# Side-chain substitutions in a minibinder against ribonuclease VapC

This site on ribonuclease VapC from Propionibacteriales mixes two kinds of chemistry. A helix displays leucines next to polar side chains, while a nearby strand and loops carry acidic residues among further nonpolar ones. A binder has to cover the greasy surface without stripping water from charged groups and leaving them unpaired.

Target sequence: MRTQMTDRVLLDSNVLIAAIDSSRQGHLLARSLIESDPRALSVTGQNLREFLSALTRPTSANGYGAPGDRAVADWAEITSTMEFMDETPGSRQLLTSFVSDGKATGKQVHDANLVAVAVEHGATTLITANRCHFERFAEFIEVEELF

Starting minibinder, 94 residues: SIEEIDKYFDEMTPKEQVALIMMRIKYYIKHLDDELADEIIDALKIARDRLKELNEKDKKKLVDKLKPLVERAAEKMPEDKRKEVIKIYEEMKQ

Folding the sequences together gives this model.
Amino acid sequence: MRTQMTDRVLLDSNVLIAAIDSSRQGHLLARSLIESDPRALSVTGQNLREFLSALTRPTSANGYGAPGDRAVADWAEITSTMEFMDETPGSRQLLTSFVSDGKATGKQVHDANLVAVAVEHGATTLITANRCHFERFAEFIEVEELF
Amino acid sequence: SIEEIDKYFDEMTPKEQVALIMMRIKYYIKHLDDELADEIIDALKIARDRLKELNEKDKKKLVDKLKPLVERAAEKMPEDKRKEVIKIYEEMKQ
């Protein structure tokens, strides 16, 4: 494997969830990405919150019903080789410009936040299992679909 | 090759295998040298074979997605490898 140049990539939370759920479409692709992709993979605090929320939510409420200590352990395992991209004053400013420019409304603001963080940290690529949520941001970052 | 590097490749469906190949080719194009050009050619041959296992709707969709990748790869390759990449792509459409 040649790794002379490193692209920085931010992952959408649905990629991380696909990696731990063997019944998900794209599960093996997510595992392959995390374990073998030559790029510098990254996550942010939003990913952490969304991952833990999905894993610990009761199965009756469309969650995985995982004990909290297991959800945290799964996070640590799958992100063990990744970088962490914190929100910055710059990413918050970029997010507000996306909203004021009409690029995100309502729950789309959460998608816009992932893009703002990625762009502020110099990521070249955002990888998601749901490309359609990020098409509006394609001028700011390359959007790669997992599946 | 991708088959040798990725421990999950053999467990994937043909559709997933083509998707992984496209992801890796995007990376190889960005960092292209003579060795990676050969890796792209080898990966495209695998994708061609896996596309034969798909229904026509899925095949057409993936062939359409592969077109811009093949074009970008061909632009960066010497003539002999460019011709090979284009030939493999034309075979995918059949």
């Amino acid at each position: 494997m040649r790794t002379q140049m490193t692209d920085r990539v931010l992952l959408d939370s649905n990629v991380l969830i696909a990696a731990i759920d063997s019944s998900r479409q794209g599960h093996l692709l997510a595992r392959s990405l995390i374990e073998s992709d030559p790029r510098a993979l990254s996550v942010t605090g939003q990913n952490l919150r969304e991952f833990l929320s999905a894993l610990t939510r009761p199965t009756s409420a469309n969650g995985y019903g995982a004990p909290g200590d297991r959800a945290v352990a799964d996070w640590a395992e799958i992100t063990s080789t990744m970088e962490f991209m914190d929100e910055t004053p710059g990413s918050r400013q970029l997010l507000t410009s996306f909203v004021s420019d009409g690029k995100a409304t309502g729950k789309q603001v959460h998608d816009a936040n992932l893009v703002a963080v990625a762009v502020e940290h110099g990521a070249t690529t955002l990888i998601t299992a749901n490309r359609c949520h990020f098409e509006r941001f394609a001028e700011f970052i390359e959007v790669e679909e997992l599946f | 090759s991708i088959e040798e590097i990725d421990k999950y490749f053999d467990e994937m469906t043909p559709k997933e295998q083509v998707a992984l190949i496209m992801m890796r080719i995007k990376y190889y194009i960005k960092h292209l040298d003579d060795e990676l050009a050969d890796e792209i050619i080898d990966a495209l041959k695998i994708a061609r074979d896996r596309l034969k296992e798909l229904n026509e709707k899925d095949k057409k969709k993936l062939v359409d997605k592969l077109k811009p990748l093949v074009e970008r790869a061909a632009e960066k390759m010497p003539e002999d490898k460019r011709k090979e990449v284009i030939k493999i792509y034309e075979e995918m459409k059949q």

All structures here are models, and computation, not measurement, decides whether a substitution strengthens binding, weakens it or leaves it alone.

At the start, the binder's N-terminal loop lies against the target helix spanning Leu28 to Ser36. Binder helix 1 meets the same helix and the surrounding loops, and helix 3 reaches the target's Glu145. Each candidate is made from, and compared with, the parent, meaning the best design so far. All substitutions are in the binder.

1. Y8V with K65F is predicted to be severely damaging. In the parent, loop residue Tyr8 rests against the target's Leu28, Arg31, Ser32 and Glu35 and hydrogen-bonds to that glutamate, while Lys65 in helix 3 forms a salt bridge with target Glu145. Valine lacks the ring and hydroxyl, and phenylalanine lacks the charge. The candidate cannot be placed reliably on the target, and either loss could be responsible.

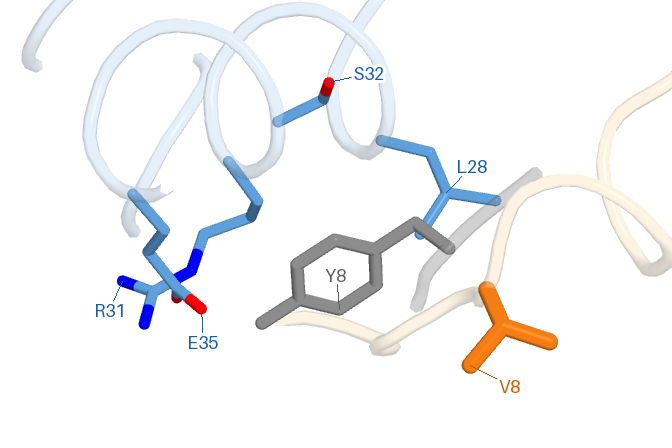
Y8V is overlaid on the parent's pose beside Leu28, Arg31, Ser32 and Glu35, with the old side chain gray, the new one orange and target residues blue. In every panel, a dashed line is a polar contact in that particular model; the discussion ignores those that don't recur across predictions.

2. Combining Y8A, E16T and M23I gives what is expected to be a much weaker binder. Alanine removes the tyrosine ring. In helix 1, Glu16 had touched the target's Leu29 and Phe147, and Met23 its Leu146; both become β-branched residues, which generally suit helices less well. No dependable binding arrangement emerges, and the three effects cannot be separated.

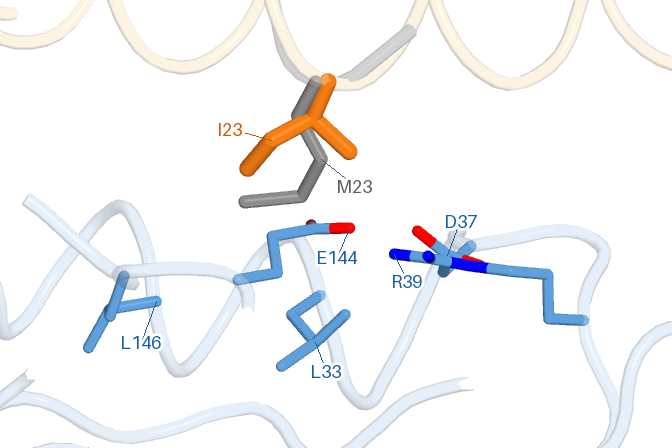
M23I is superimposed on the parent's pose near target Leu33, Glu144 and Leu146.

3. With L20M alone, the design is predicted to bind more weakly. Leucine and methionine at this helix 1 position both contact the target's Leu29, but elsewhere the salt bridge from binder Lys65 to target Glu145 disappears. That loss, or the cost of ordering a more flexible side chain, may explain the decline in this parent.

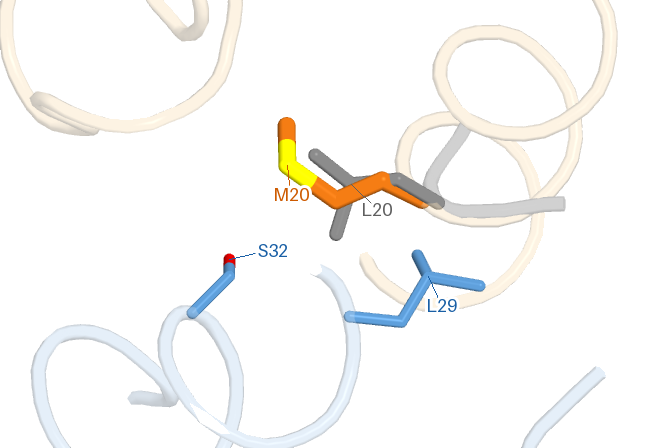
L20M is shown with target Leu29 and Ser32.

4. E11Q and E16D together are predicted to be tolerated, leaving binding about the same. Loop position 11 only grazes the target's Leu28 with either side chain. The shorter Asp16 still meets target Leu29 but no longer Phe147, and binder Lys15 also loses Phe147, which suggests that these contacts with the target's last residue are dispensable. The parent is kept.

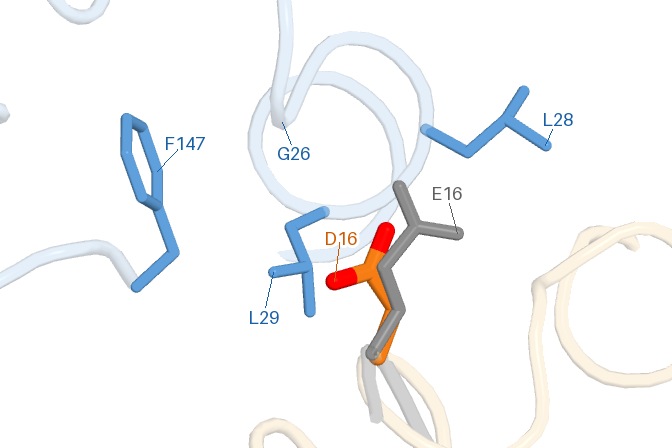
E16D appears among target Leu28, Leu29 and Phe147.

5. The single substitution Y8E is far inferior by the score. The model finds no convincing placement, and this time the effect belongs to position 8 alone. Glutamate probably does poorly for two reasons: it offers no broad ring to lay across the target helix, and it brings a negative charge toward the target's Glu35, with which tyrosine had shared a hydrogen bond.

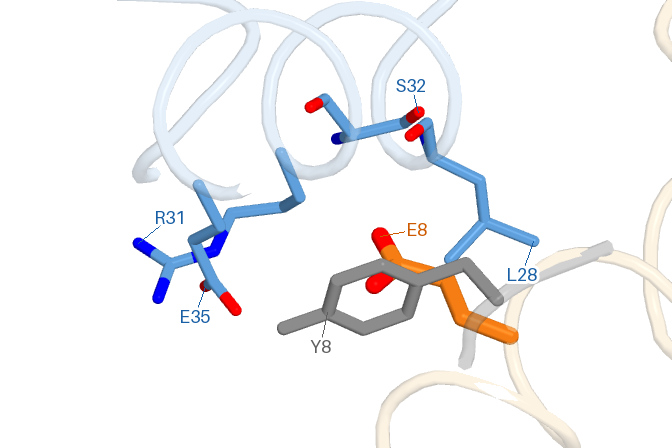
Y8E is laid onto the parent's pose next to target Leu28, Arg31, Ser32 and Glu35.

6. M12E is expected to make a much weaker binder. Met12, in the binder's loop, covers the target's Leu28 and Leu29, and with glutamate there the bound arrangement becomes uncertain. A likely reason is that a carboxylate pressed against leucines gives up its water and receives no polar partner in return.

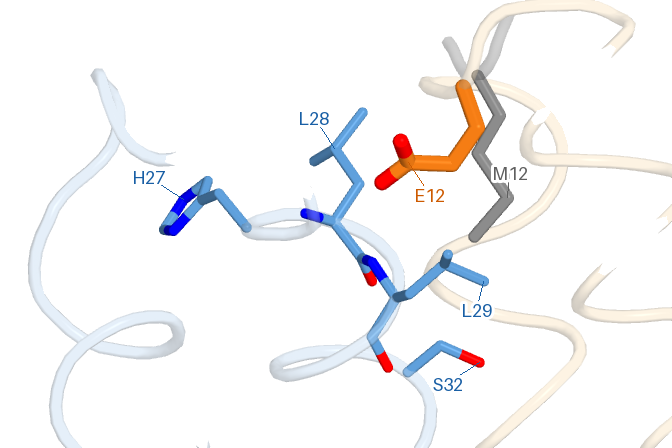
M12E is overlaid on the parent's pose by target Leu28, Leu29 and Ser32.

7. K26R is predicted to be advantageous. Lys26 in helix 1 hardly reaches Glu142 and Glu144 on the target's strand, whereas arginine settles against Glu144. Its longer reach and flat, positively charged guanidinium group plausibly suit this acidic surface, although the modelled contact is packing rather than a salt bridge. This candidate becomes the parent.

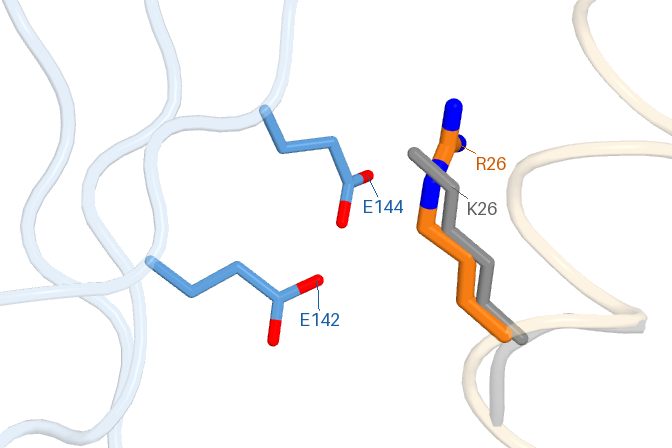
K26R is shown with target Glu142 and Glu144.

8. A candidate carrying M12F and K65L is predicted to bind far more weakly. It yields no trustworthy complex to inspect. Phenylalanine keeps position 12 nonpolar, but its rigid ring may fit the target's Leu28 and Leu29 less readily than methionine does. Leucine at 65 cannot form the salt bridge to target Glu145, so either substitution could be at fault.

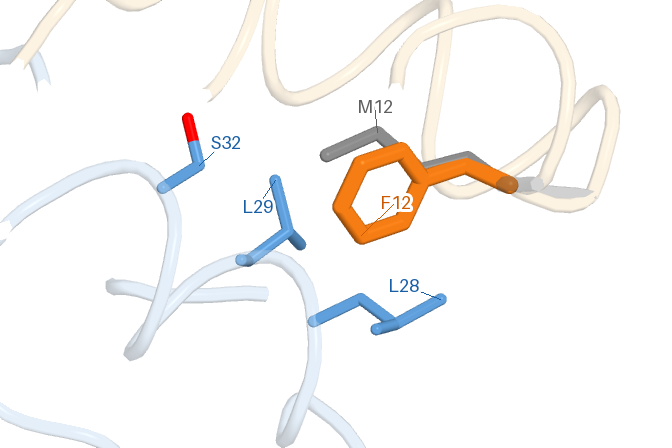
M12F is superimposed on the parent's pose beside target Leu28, Leu29 and Ser32.

9. By the score, R24T is inferior to the parent. Arg24 in helix 1 forms a salt bridge at this stage with Asp37, in the loop just after the target helix. Threonine makes no lasting contact with the target, presumably because it is both short and uncharged.

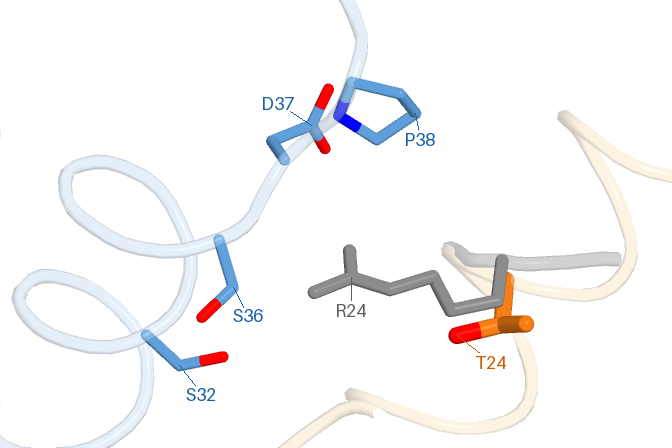
R24T appears with target Ser32, Ser36, Asp37 and Pro38.

10. E4K with D6S is predicted to bind more tightly. The contacts of these loop residues do not explain why: position 4 stays clear of the target, and Ser6 hydrogen-bonds to target Ser32 just as aspartate did. Between them, however, the backbone of binder Ile5 gains a hydrogen bond to target Ser36. Both substitutions also make the binder's charge more positive, which may help near an acidic site. Both are carried forward.

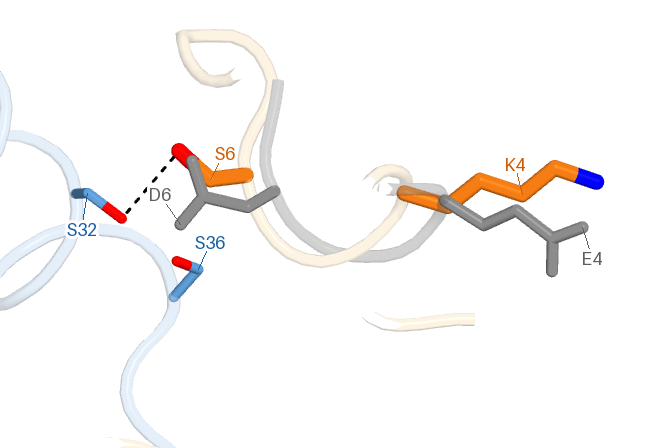
D6S and E4K are shown with target Ser32 and Ser36.

11. Together, Y8Q, E16D and K30N are predicted to be very damaging. Gln8 keeps a hydrogen bond to the target's Glu35 but loses the ring's packing, and Asp16 holds only target Leu29. In helix 1, Lys30 had paired with target Glu142, whereas Asn30 merely brushes target Asp7. Binder Arg26 takes over Glu142, but binder Lys7 loses its salt bridge to Glu35. Since E16D was tolerated in candidate 4, the other two substitutions are the likelier causes.

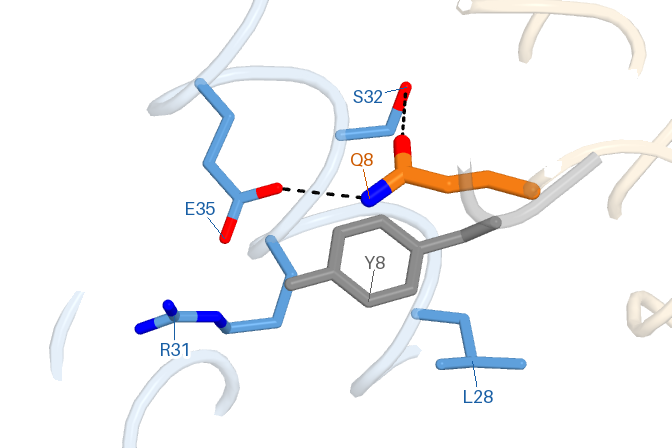
Y8Q is drawn beside target Leu28, Arg31, Ser32 and Glu35.

12. R26K with H31Y is far inferior by the score. Position 26 only skims the target's strand before and after, and loop residue 31 hydrogen-bonds to target Asp7 as either histidine or tyrosine. Elsewhere, binder Met23 gains contact with target Leu146, while binder Lys30 loses its salt bridge to target Glu142. Undoing the arginine of candidate 7 may contribute, but the direct contacts hardly account for so large a drop.

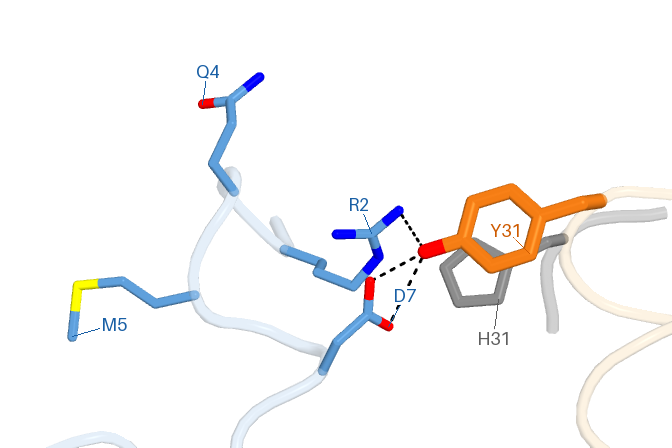
H31Y is shown near target Arg2, Gln4, Met5 and Asp7.

13. The pair Y8F and L20M is expected to give a weaker binder. Phe8 preserves the ring's packing on the target helix but lacks the hydroxyl that bonded to Glu35, and Met20 stays on target Leu29. The decline is milder than in the other candidates that replaced Tyr8, which suggests that the ring matters. The hydroxyl's worth is unclear, because L20M alone was also unfavorable in an earlier parent.

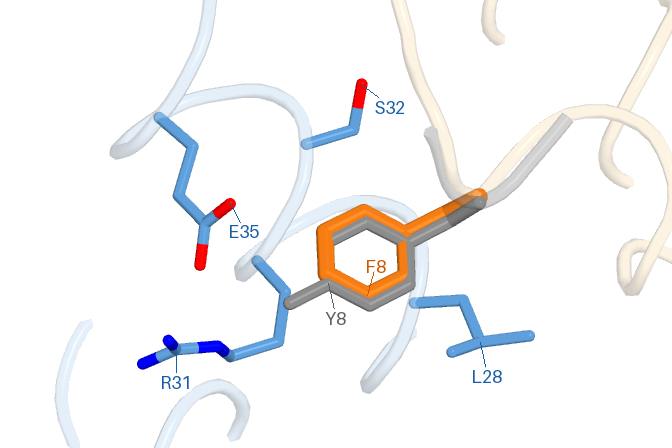
Y8F appears with target Leu28, Arg31, Ser32 and Glu35.

14. The combination of K15S, E16D and L20M is superior by the score. Ser15 and Asp16 both let go of the target's Phe147, while Asp16 and Met20 remain against its Leu29. No new contact explains the gain. L20M was unfavorable alone and E16D was part of a neutral pair, so K15S or an interplay among these helix 1 neighbors may be responsible. All three enter the parent.

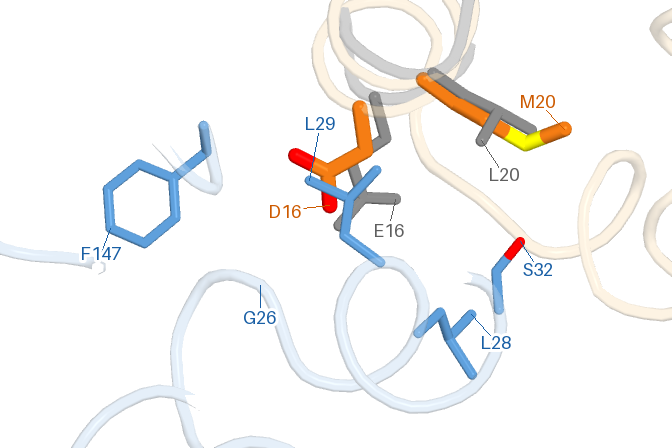
E16D and L20M are drawn with target Leu28, Leu29, Ser32 and Phe147.

15. With E11D and R26H, the design is predicted to bind much more weakly. Position 11 remains at the fringe of the target's Leu28. His26 trades arginine's packing against target Glu144 for a hydrogen bond to Glu142, binder Met23 now meets Glu144, and binder Ile5 loses its backbone bond to target Ser36. Histidine, shorter and mostly uncharged, may be a poor stand-in beside these glutamates, though its effect is not isolated.

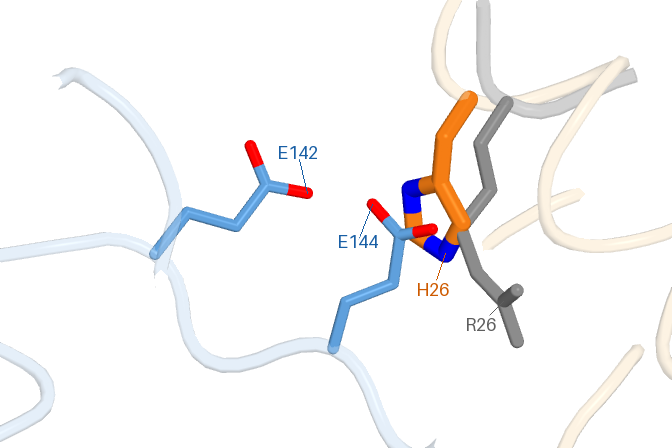
R26H is shown beside target Glu142 and Glu144.

16. A19N with L32P is predicted to be advantageous. Asn19 in helix 1 touches the target's Leu29 and Phe147, as alanine did, and binder loop position 32 makes no persistent contact in either form. The differences lie elsewhere: binder Met20 gains target Ser32, Met23 gains target Leu33, and Arg24 exchanges its hydrogen bond to the backbone of target Ser36 for one to the side chain. Binder Ile5 is left without its bond to Ser36, and Tyr8 leaves target Ser32. Helix 1 may have reseated slightly through either substitution, and both are kept.

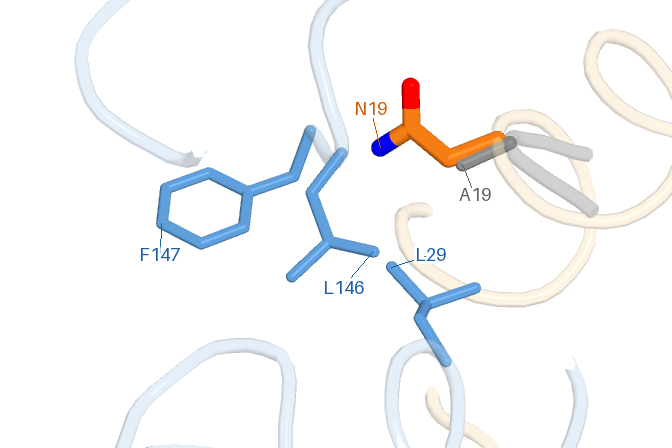
A19N appears with target Leu29, Leu146 and Phe147.

17. Y8V with K30D is expected to be a far weaker binder. Valine cannot reproduce the tyrosine's contacts with the target's Leu28, Arg31 and Glu35. Aspartate reverses the charge that paired with target Glu142, probably turning attraction into repulsion. With no reliable model of the complex, both explanations rest on the parent's contacts.

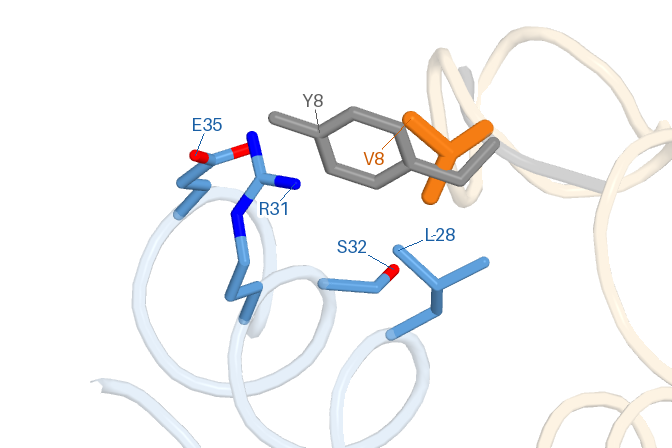
Y8V is drawn with target Leu28, Arg31, Ser32 and Glu35.

18. K7A and R26Y together are predicted to be strongly damaging. Alanine removes the salt bridge from loop residue Lys7 to the target's Glu35. Tyr26 lies against target Glu142 and Glu144, and binder Tyr8 regains target Ser32. The added packing apparently cannot make up for removing positive charges that face acidic residues, although each substitution's share is unknown. The parent stands.

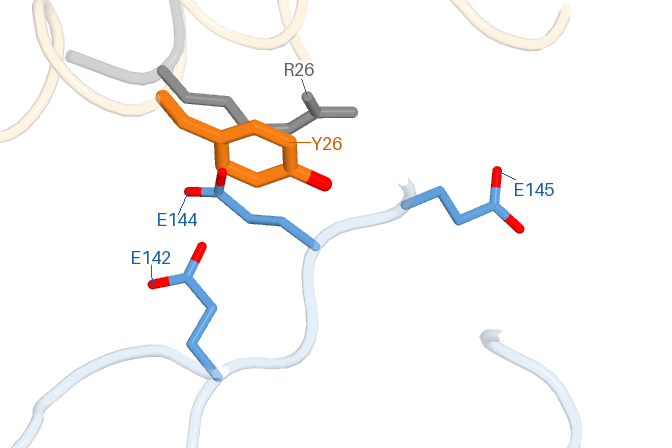
R26Y is shown near target Glu142, Glu144 and Glu145.

The best design is candidate 16, which is far superior to the start by the score. It carries E4K, D6S, K15S, E16D, A19N, L20M, K26R and L32P.

Final sequence: SIEKISKYFDEMTPSDQVNMIMMRIRYYIKHPDDELADEIIDALKIARDRLKELNEKDKKKLVDKLKPLVERAAEKMPEDKRKEVIKIYEEMKQ

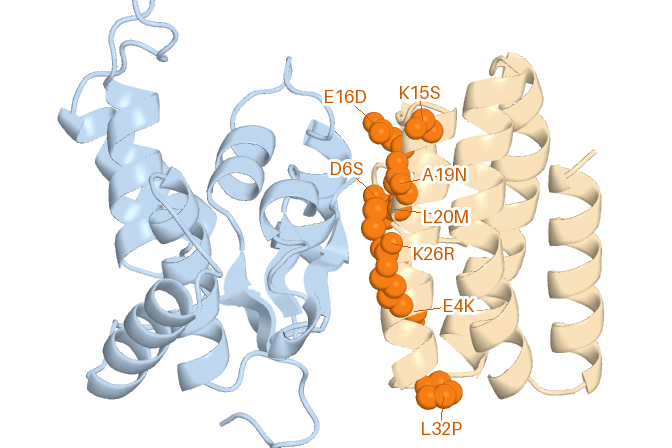
The whole final complex is shown with the target pale blue, the binder pale orange and side chains that differ from the start as orange spheres.

On the target helix, the predictions favor an aromatic ring at binder position 8, preferably tyrosine, which covers Leu28 and Arg31 and hydrogen-bonds to Glu35. They also favor flexible, nonpolar Met12 over the target's Leu28 and Leu29. Binder Asp16, Asn19 and Met20 surround Leu29, and Met23 meets target Leu33. Positions 16, 19 and 20 accept some variation, though the preference at 20 may depend on its neighbors.

Around this patch, the predictions favor long, positive side chains facing the target's acids: Arg24 at Asp37 and Arg26 at Glu144, each supported by a single substitution. The pairings of binder Lys7, Lys30 and Lys65 with target Glu35, Glu142 and Glu145, respectively, also look worth keeping, although that evidence comes only from combined substitutions. Binder Ser6 and His31 add hydrogen bonds to target Ser32 and Asp7, and Tyr27, never varied, rests on target Pro38 and Arg39.

The predictions argue against small or nonaromatic polar residues at position 8, a carboxylate at 12, and removing or reversing the positive charges that face acidic target residues, even when the replacement adds a contact.